A tryptophan on one helix of the target, an AMP-binding enzyme from Nocardia, is the landmark of the site where this nanobody is modeled. Around it lie alanines, leucines, threonines and glutamates, along with a proline in a nearby loop. All structures and effects on binding described here are computed, and none has been checked by experiment.

The target sequence is: DFQVKFRGQRIELGEIEAALLALPMVSQAVALVTGSALGDQLVAYAVPTPGNEIDPEWLRATLAETLPAYMVPAIVVALDAFPL

The starting nanobody, 118 residues long, is: QVQLQESGGGLVQAGGSLRLSCAASGYPISTYIMGWYRQAPGKEREFVAAISIGGLPAYADSVKGRFTISRDNAKNTVYLQMNSLKPEDTAVYYCAALRIGREIVLYWGQGTQVTVSS

Predicted complex (target, then binder):
């Protein structure tokens, strides 16, 4: 896994991805830091397991309950699939 | 180590209701995401419901509106209220305790049989 610097902290994106992948409705997950006009943001993308939908707020809230605040994505995006 | 024991399964007619309980021991469930899964004969175990540490529920599409998960941390117990039961809900139901973070830990119960007759 690759560590990135985000808001003065070193973050292992793989830990965020592993936490998401442990959740029962997630089949794929990617975390990354992306720039915006208001500064860098930590974002996660998740693909559901078959027969389930992802509620992005459920995922973010669950991460917030278990991970340090600086590791919680500001945004969680649900995707039908990642590109091949 | 968390030990989980399900109860409340049984035989029920279609349209009926059951309430499953999952009593935990060894550690408090207050720091665990709790969940219910099920496995029908010849099929893979599938997700049914989960409830976050803060009490926010999530459900598989097949059970939304019919099943309700809840937790009582003081009693170290998780519940699954199953209403409007259908024959396709027939399965062994398993309680699970999941901790995520730097270390990922998952504990399973032994299962309780639910049979829904037509």
């Amino acid at each position: 896994d690759f560590q990135v610097k985000f808001r003065g902290q070193r973050i292992e994106l793989g830990e965020i991805e592993a936490a998401l992948l442990a959740l029962p409705m997630v089949s794929q997950a990617v975390a990354l830091v992306t720039g915006s006009a208001l500064g860098d943001q930590l974002v996660a993308y998740a693909v559901p397991t078959p027969g389930n939908e992802i509620d992005p707020e459920w995922l973010r809230a669950t991460l917030a309950e278990t991970l340090p605040a600086y590791m919680v994505p500001a945004i969680v995006v649900a995707l039908d699939a990642f590109p091949l | 180590q968390v030990q989980l024991q399900e109860s409340g399964g049984g035989l029920v007619q279609a349209g009926g209701s059951l309430r499953l309980s999952c009593a935990a021991s060894g550690y408090p469930i207050s720091t665990y995401i709790m969940g219910w899964y099920r496995q029908a004969p010849g099929k893979e175990r599938e997700f049914v419901a989960a409830i976050s540490i803060g009490g926010l529920p999530a459900y598989a599409d097949s059970v939304k509106g019919r099943f309700t998960i809840s937790r009582d941390n003081a009693k170290n117990t998780v519940y699954l209220q199953m209403n409007s039961l259908k024959p396709e809900d027939t399965a062994v139901y398993y309680c699970a305790a999941l901790r995520i973070g730097r270390e990922i830990v998952l504990y399973w119960g032994q299962g309780t049989q639910v049979t829904v007759s037509s």

Residues are numbered sequentially along each chain, without an antibody numbering scheme. In the starting model, the binder's CDR2 loop rests against target Trp58 and hydrogen-bonds to Glu65, while Ile33 in CDR1 touches target Thr62. CDR3 lays Leu98, Ile100 and Ile104 across a nonpolar patch formed by target Ala18, Ala19, Ala22 and Leu23, and its Arg102 makes a salt bridge with target Glu15. Framework residues Tyr37 and Phe47 meet target Pro24.

Trial 1 combines I33A and I100P, and the variant comes out far behind the starting design in the prediction. Binder Ile33 originally touches target Thr62, and Ile100 lies against target Ala19, Leu23 and Thr66. The variant cannot be placed reliably, so its contacts are unknown. Alanine removes packing surface and proline restricts the backbone, and either could be responsible.

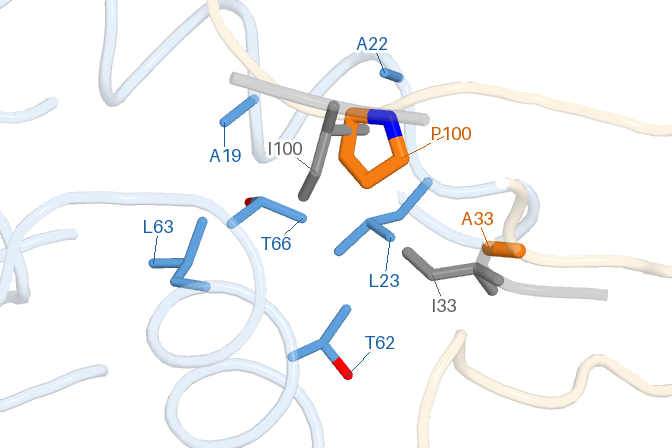
I33A and I100P near target Ala19, Leu23, Thr62 and Thr66, with old side chains in gray, new ones in orange and target residues in blue. The close-ups each come from a single predicted structure, whose polar contacts are dashed; the text goes by what most predictions agree on, which may be fewer bonds.

Trial 2 makes the single substitution I33F, and predicted affinity is lower. The model gives no dependable arrangement to compare with the isoleucine's contact on target Thr62. Phenylalanine keeps this CDR1 position nonpolar, so the likelier difficulty is the size or shape of its ring.

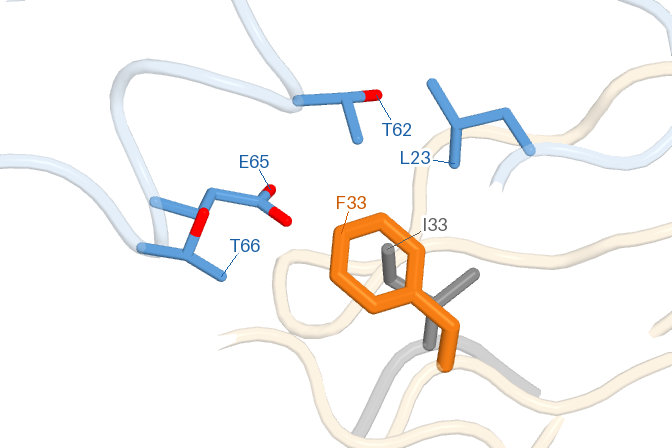
I33F beside target Leu23, Thr62, Glu65 and Thr66.

In trial 3, Y59D leaves predicted affinity essentially unchanged. Tyr59 in CDR2 only grazes target Asn52, and the aspartate finds no lasting partner. Nearby, binder Asp61 comes into contact with target Glu53, while binder Lys64 loses its salt bridge to that glutamate. This edge of the interface seems tolerant, but the substitution is not kept.

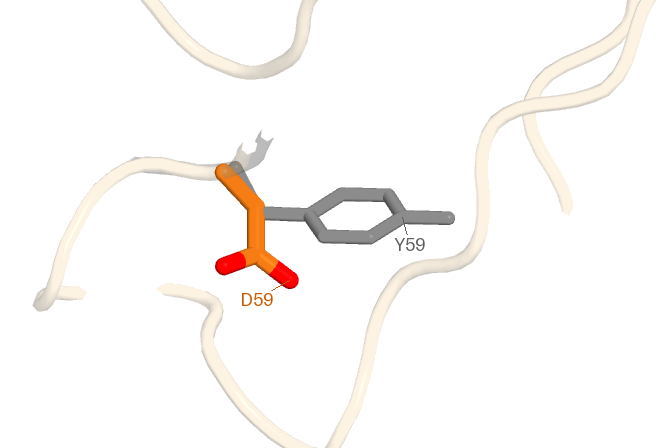
Y59D, with no target residue close enough to be drawn.

Trial 4 introduces I33E, which comes out far behind in the prediction. A carboxylate replaces the hydrocarbon that rests on target Thr62, and no trustworthy complex emerges. The cost of stripping water from a charge is a plausible reason. Together with the phenylalanine result, this suggests that the position suits a moderately sized nonpolar side chain.

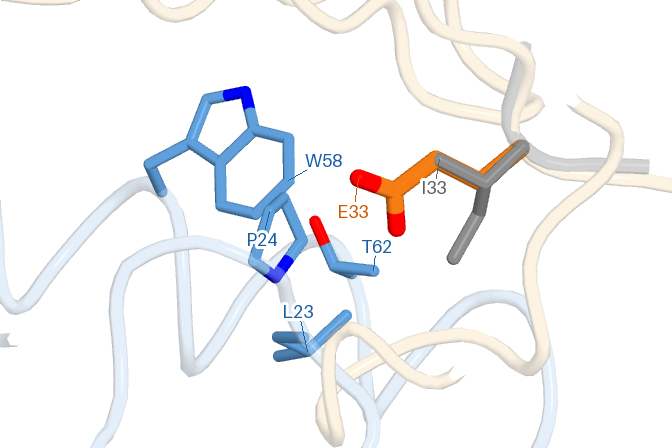
I33E laid onto the earlier design's pose, near target Leu23, Pro24, Trp58 and Thr62.

With I104L in trial 5, predicted affinity is much lower. Ile104 in CDR3 sits against target Ala18 and Ala22, whereas the leucine variant has no reliable placement. The two side chains have the same atoms, but isoleucine branches closer to the backbone. That shape may fit the small alanines better, although there are no new contacts to confirm it.

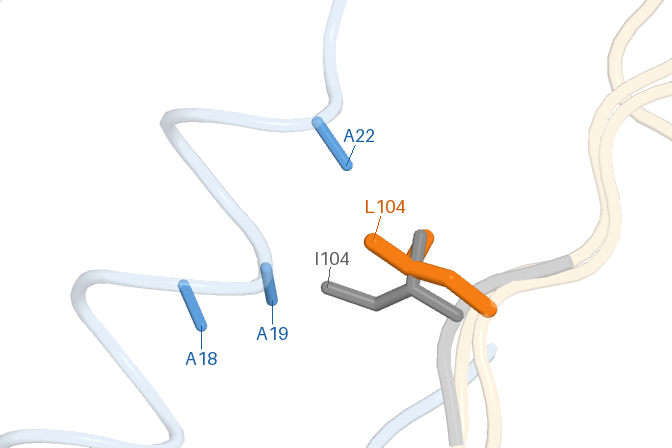
I104L against target Ala18, Ala19 and Ala22.

Trial 6 pairs P57V with L98I and comes out ahead in the prediction. In CDR2, Pro57 only brushes target Trp58, while Val57 forms a backbone hydrogen bond to it. In CDR3, Leu98 touches target Ala22 and Leu23, while Ile98 touches Ala22 and Pro24. Packing also spreads elsewhere: binder Ala50 reaches target Pro24, Ile100 reaches target Leu63, and Ile104 reaches target Ala19.

These gains appear to outweigh the loss of the binder's Lys64 salt bridge and of its packing from Ile53 onto target Glu65 and from Asp61 onto target Gly51. This trial alone cannot divide the credit between the substitutions. Both are carried forward in the best design so far.

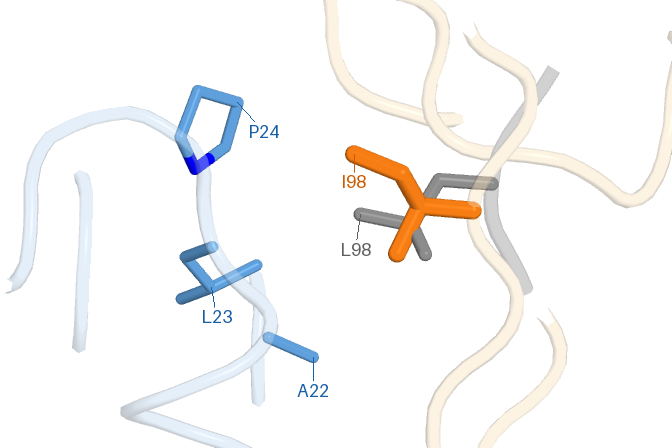
L98I next to target Ala22, Leu23 and Pro24.

Trial 7 applies I98F, and predicted affinity is far lower than that of the best design so far. Binder Ile98 fits against target Ala22 and Pro24, but with phenylalanine the model cannot settle on a binding arrangement. Since both leucine and isoleucine are accommodated here, the aromatic ring is probably too bulky.

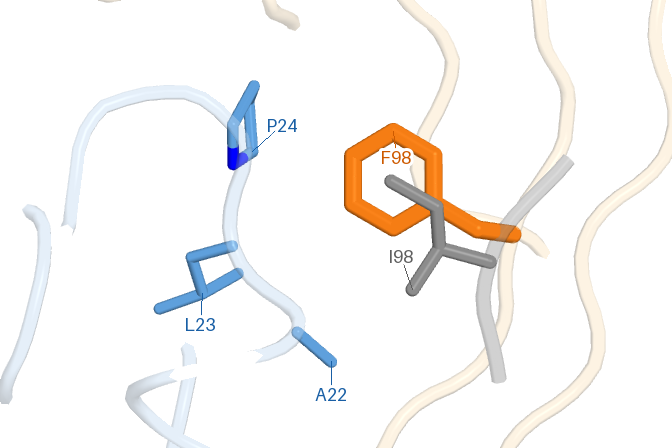
I98F next to target Ala22, Leu23 and Pro24.

L56P and G101T come together in trial 8, and the pair falls far behind in the prediction. Binder position 56 keeps its backbone hydrogen bond to target Trp58, while position 101 goes from light contact with target Leu67 to no consistent contact. Binder Val57 loses its hydrogen bond, Ile98 leaves target Ala22, and Ile100 shifts from target Leu63 to Ala22 and Thr66. Binder Ser52 gains contact with Trp58. Adding a proline and removing a glycine both restrict the backbone, so either could lie behind this rearrangement.

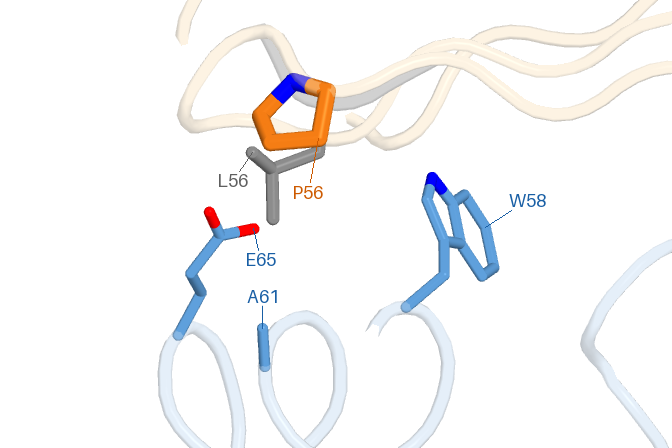
L56P near target Trp58, Ala61 and Glu65.

Trial 9 tests S52E with G54T, giving a much lower predicted affinity. Beforehand, binder Ser52 touches target Thr62 and hydrogen-bonds to Glu65, which also bonds to the backbone of binder Gly54. The variant's position on the target is uncertain. The new glutamate may repel Glu65, or threonine may distort a turn that glycine allows, and the trial does not separate these possibilities.

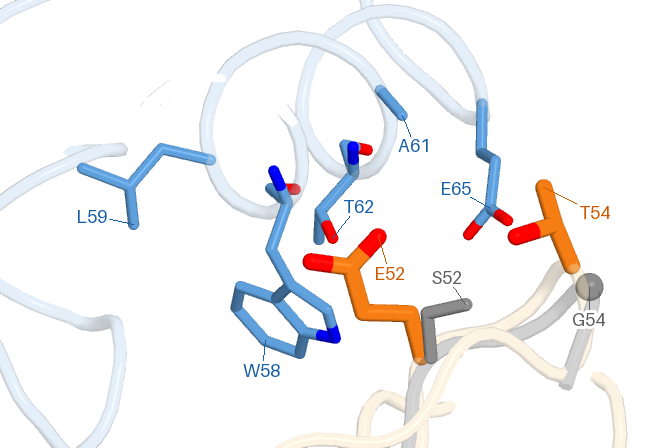
S52E and G54T laid onto the earlier design's pose, near target Trp58, Ala61, Thr62 and Glu65.

In trial 10, I100V and I104F put the design far behind in the prediction. Binder Ile100 covers target Ala19, Leu23 and Leu63, and Ile104 covers target Ala18, Ala19 and Ala22. No dependable contacts can be assigned to their replacements. The earlier sensitivity of position 104 makes the phenylalanine a suspect, but the valine is not tested alone.

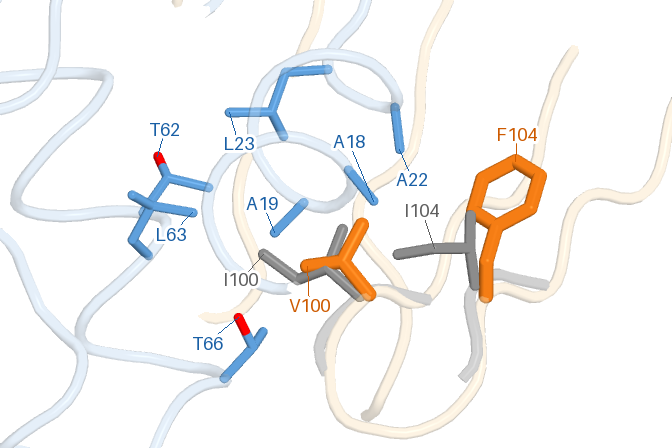
I100V and I104F among target Ala18, Ala19, Ala22, Leu23 and Leu63.

Trial 11 makes the substitution I100A, and predicted affinity is higher. The alanine still touches target Ala19 and Leu23, gives up Leu63, and gains a backbone hydrogen bond to target Thr66. Binder Arg102 now also lies against target Pro68 and Met71. A smaller side chain seems to let CDR3 settle closer, so that lost nonpolar surface is repaid by the backbone and a neighboring residue. Ala100 joins Val57 and Ile98 in the best design so far.

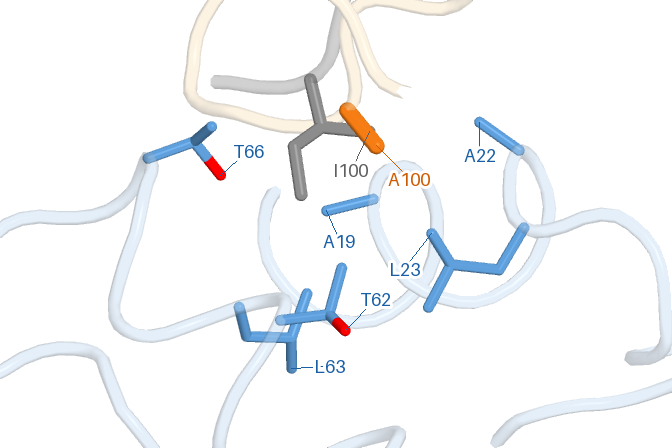
I100A near target Ala19, Leu23, Leu63 and Thr66.

Trial 12 changes the same position with A100D and comes out far behind in the prediction. Aspartate touches target Ala19 and Thr66 but loses the Leu23 contact and the backbone hydrogen bond. Binder Val57 also loses its bond to target Trp58, and Ile104 parts from target Ala19. A short side chain is apparently not enough: this largely nonpolar patch probably offers a carboxylate little in exchange for the water it sheds.

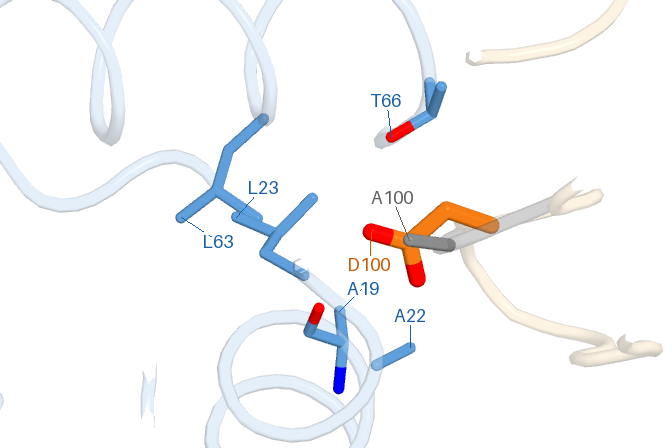
A100D near target Ala19, Leu23, Leu63 and Thr66.

For G101L in trial 13, predicted affinity is much lower. Binder Gly101 skims target Glu15, Ala19, Thr66 and Leu67, and the leucine variant yields no reliable complex. Light contact need not mean spare room. The glycine may pass too close to the target to admit a large side chain, or it may allow a bend that other residues resist.

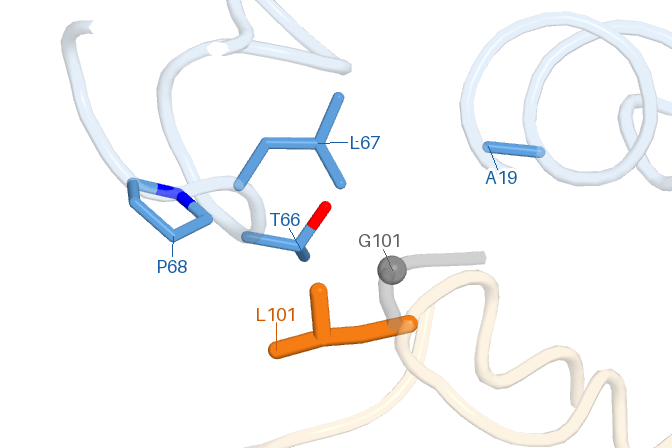
G101L beside target Ala19, Thr66, Leu67 and Pro68.

Trial 14 combines S52R and I104V, and the design lands far behind in the prediction. The substitutions replace the serine bonded to target Glu65 and the isoleucine spanning target Ala18, Ala19 and Ala22, leaving the binding arrangement unresolved. Arginine complements glutamate in charge but may be too long for this spot, while valine may cover the alanines less well. Either could account for the loss.

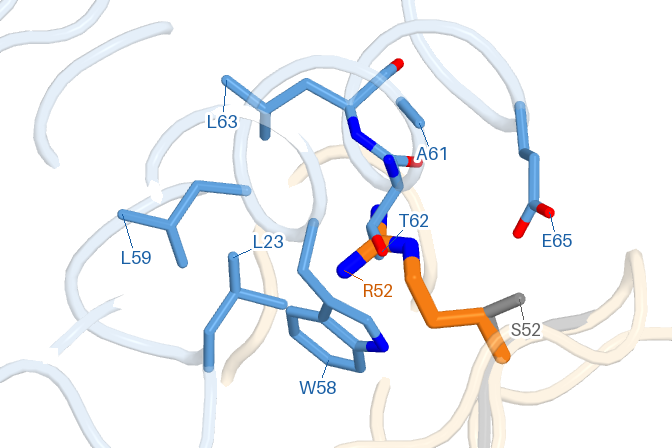
S52R laid onto the earlier design's pose, near target Trp58, Thr62 and Glu65.

Trial 15 introduces S52N, which comes out ahead in the prediction. Where serine hydrogen-bonds only to target Glu65, asparagine bonds to both Thr62 and Glu65 and rests against those residues and Trp58. Its compact, neutral amide can donate and accept hydrogen bonds, which appears to suit this face of the helix. Binder Val57 loses its backbone bond to Trp58, but the overall result is favorable, and S52N is carried forward.

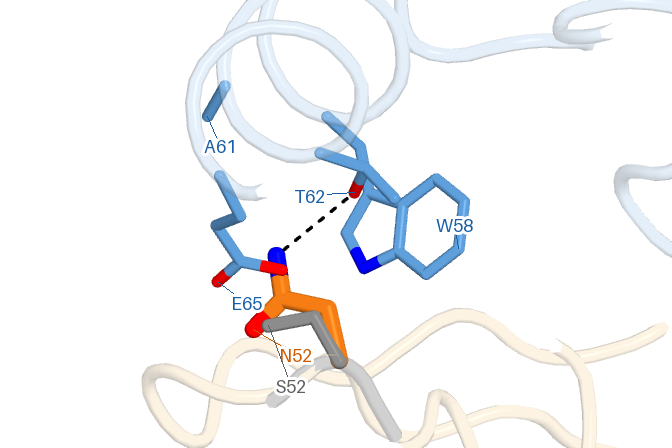
S52N against target Trp58, Ala61, Thr62 and Glu65.

In trial 16, V57P restores the original proline, and predicted affinity stays about the same. Both residues make only glancing contact with target Trp58, although binder Asn52 loses its hydrogen bond to target Glu65 in the variant. Valine therefore seems to add little at this stage. That hints that L98I mattered more in trial 6, but the design has changed since then. Val57 stays.

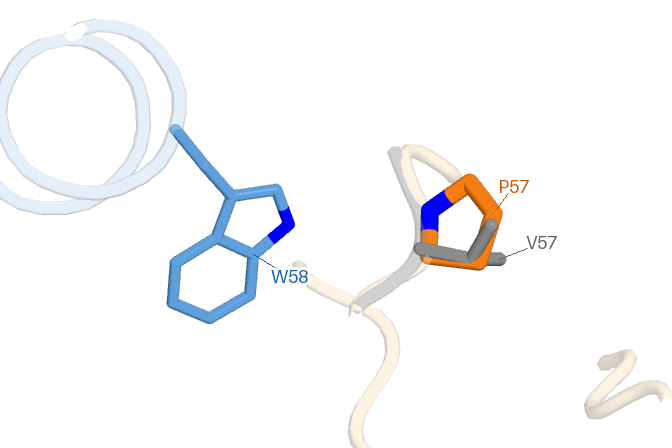
V57P beside target Trp58.

The best design overall carries S52N, P57V, L98I and I100A. Its interface is modeled with confidence, and its predicted affinity is far higher than that of the starting nanobody.

Its sequence is: QVQLQESGGGLVQAGGSLRLSCAASGYPISTYIMGWYRQAPGKEREFVAAINIGGLVAYADSVKGRFTISRDNAKNTVYLQMNSLKPEDTAVYYCAAIRAGREIVLYWGQGTQVTVSS

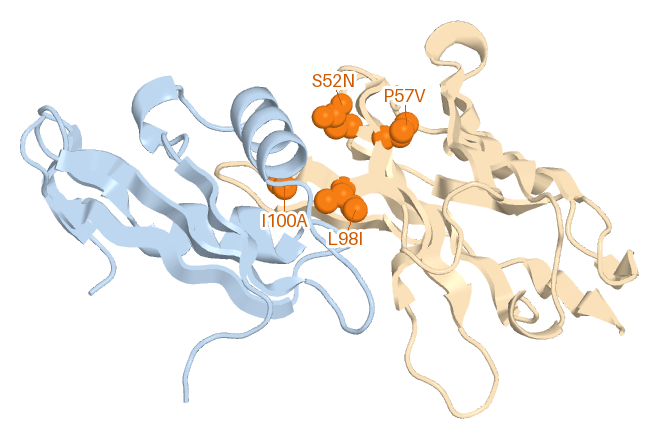
The whole final complex, with the target in pale blue, the binder in pale orange and the side chains changed by S52N, P57V, L98I and I100A as orange spheres.

Against the target helix bearing Trp58, Thr62 and Glu65, the predictions favor a compact, neutral hydrogen-bonding side chain at binder position 52, with asparagine the best of those tried. It is supported by backbone hydrogen bonds from binder Ile53, Gly54 and Leu56, by binder Ala50 and Ala58 against the tryptophan, and by isoleucine at position 33. Framework Tyr37 and Phe47 cover target Pro24, though no trial tests them.

Over the target's alanine-rich patch, the predictions favor closely fitting aliphatic residues in CDR3: isoleucine at 98 and 104 and alanine at 100, with glycine retained at 101 and Arg102 paired with target Glu15. Binder positions 57 and 59 look more forgiving. The substitutions to avoid are negative charge at 33 or 100, aromatic bulk at 33 or 98, a large side chain at 101, and even the modest change to leucine at 104.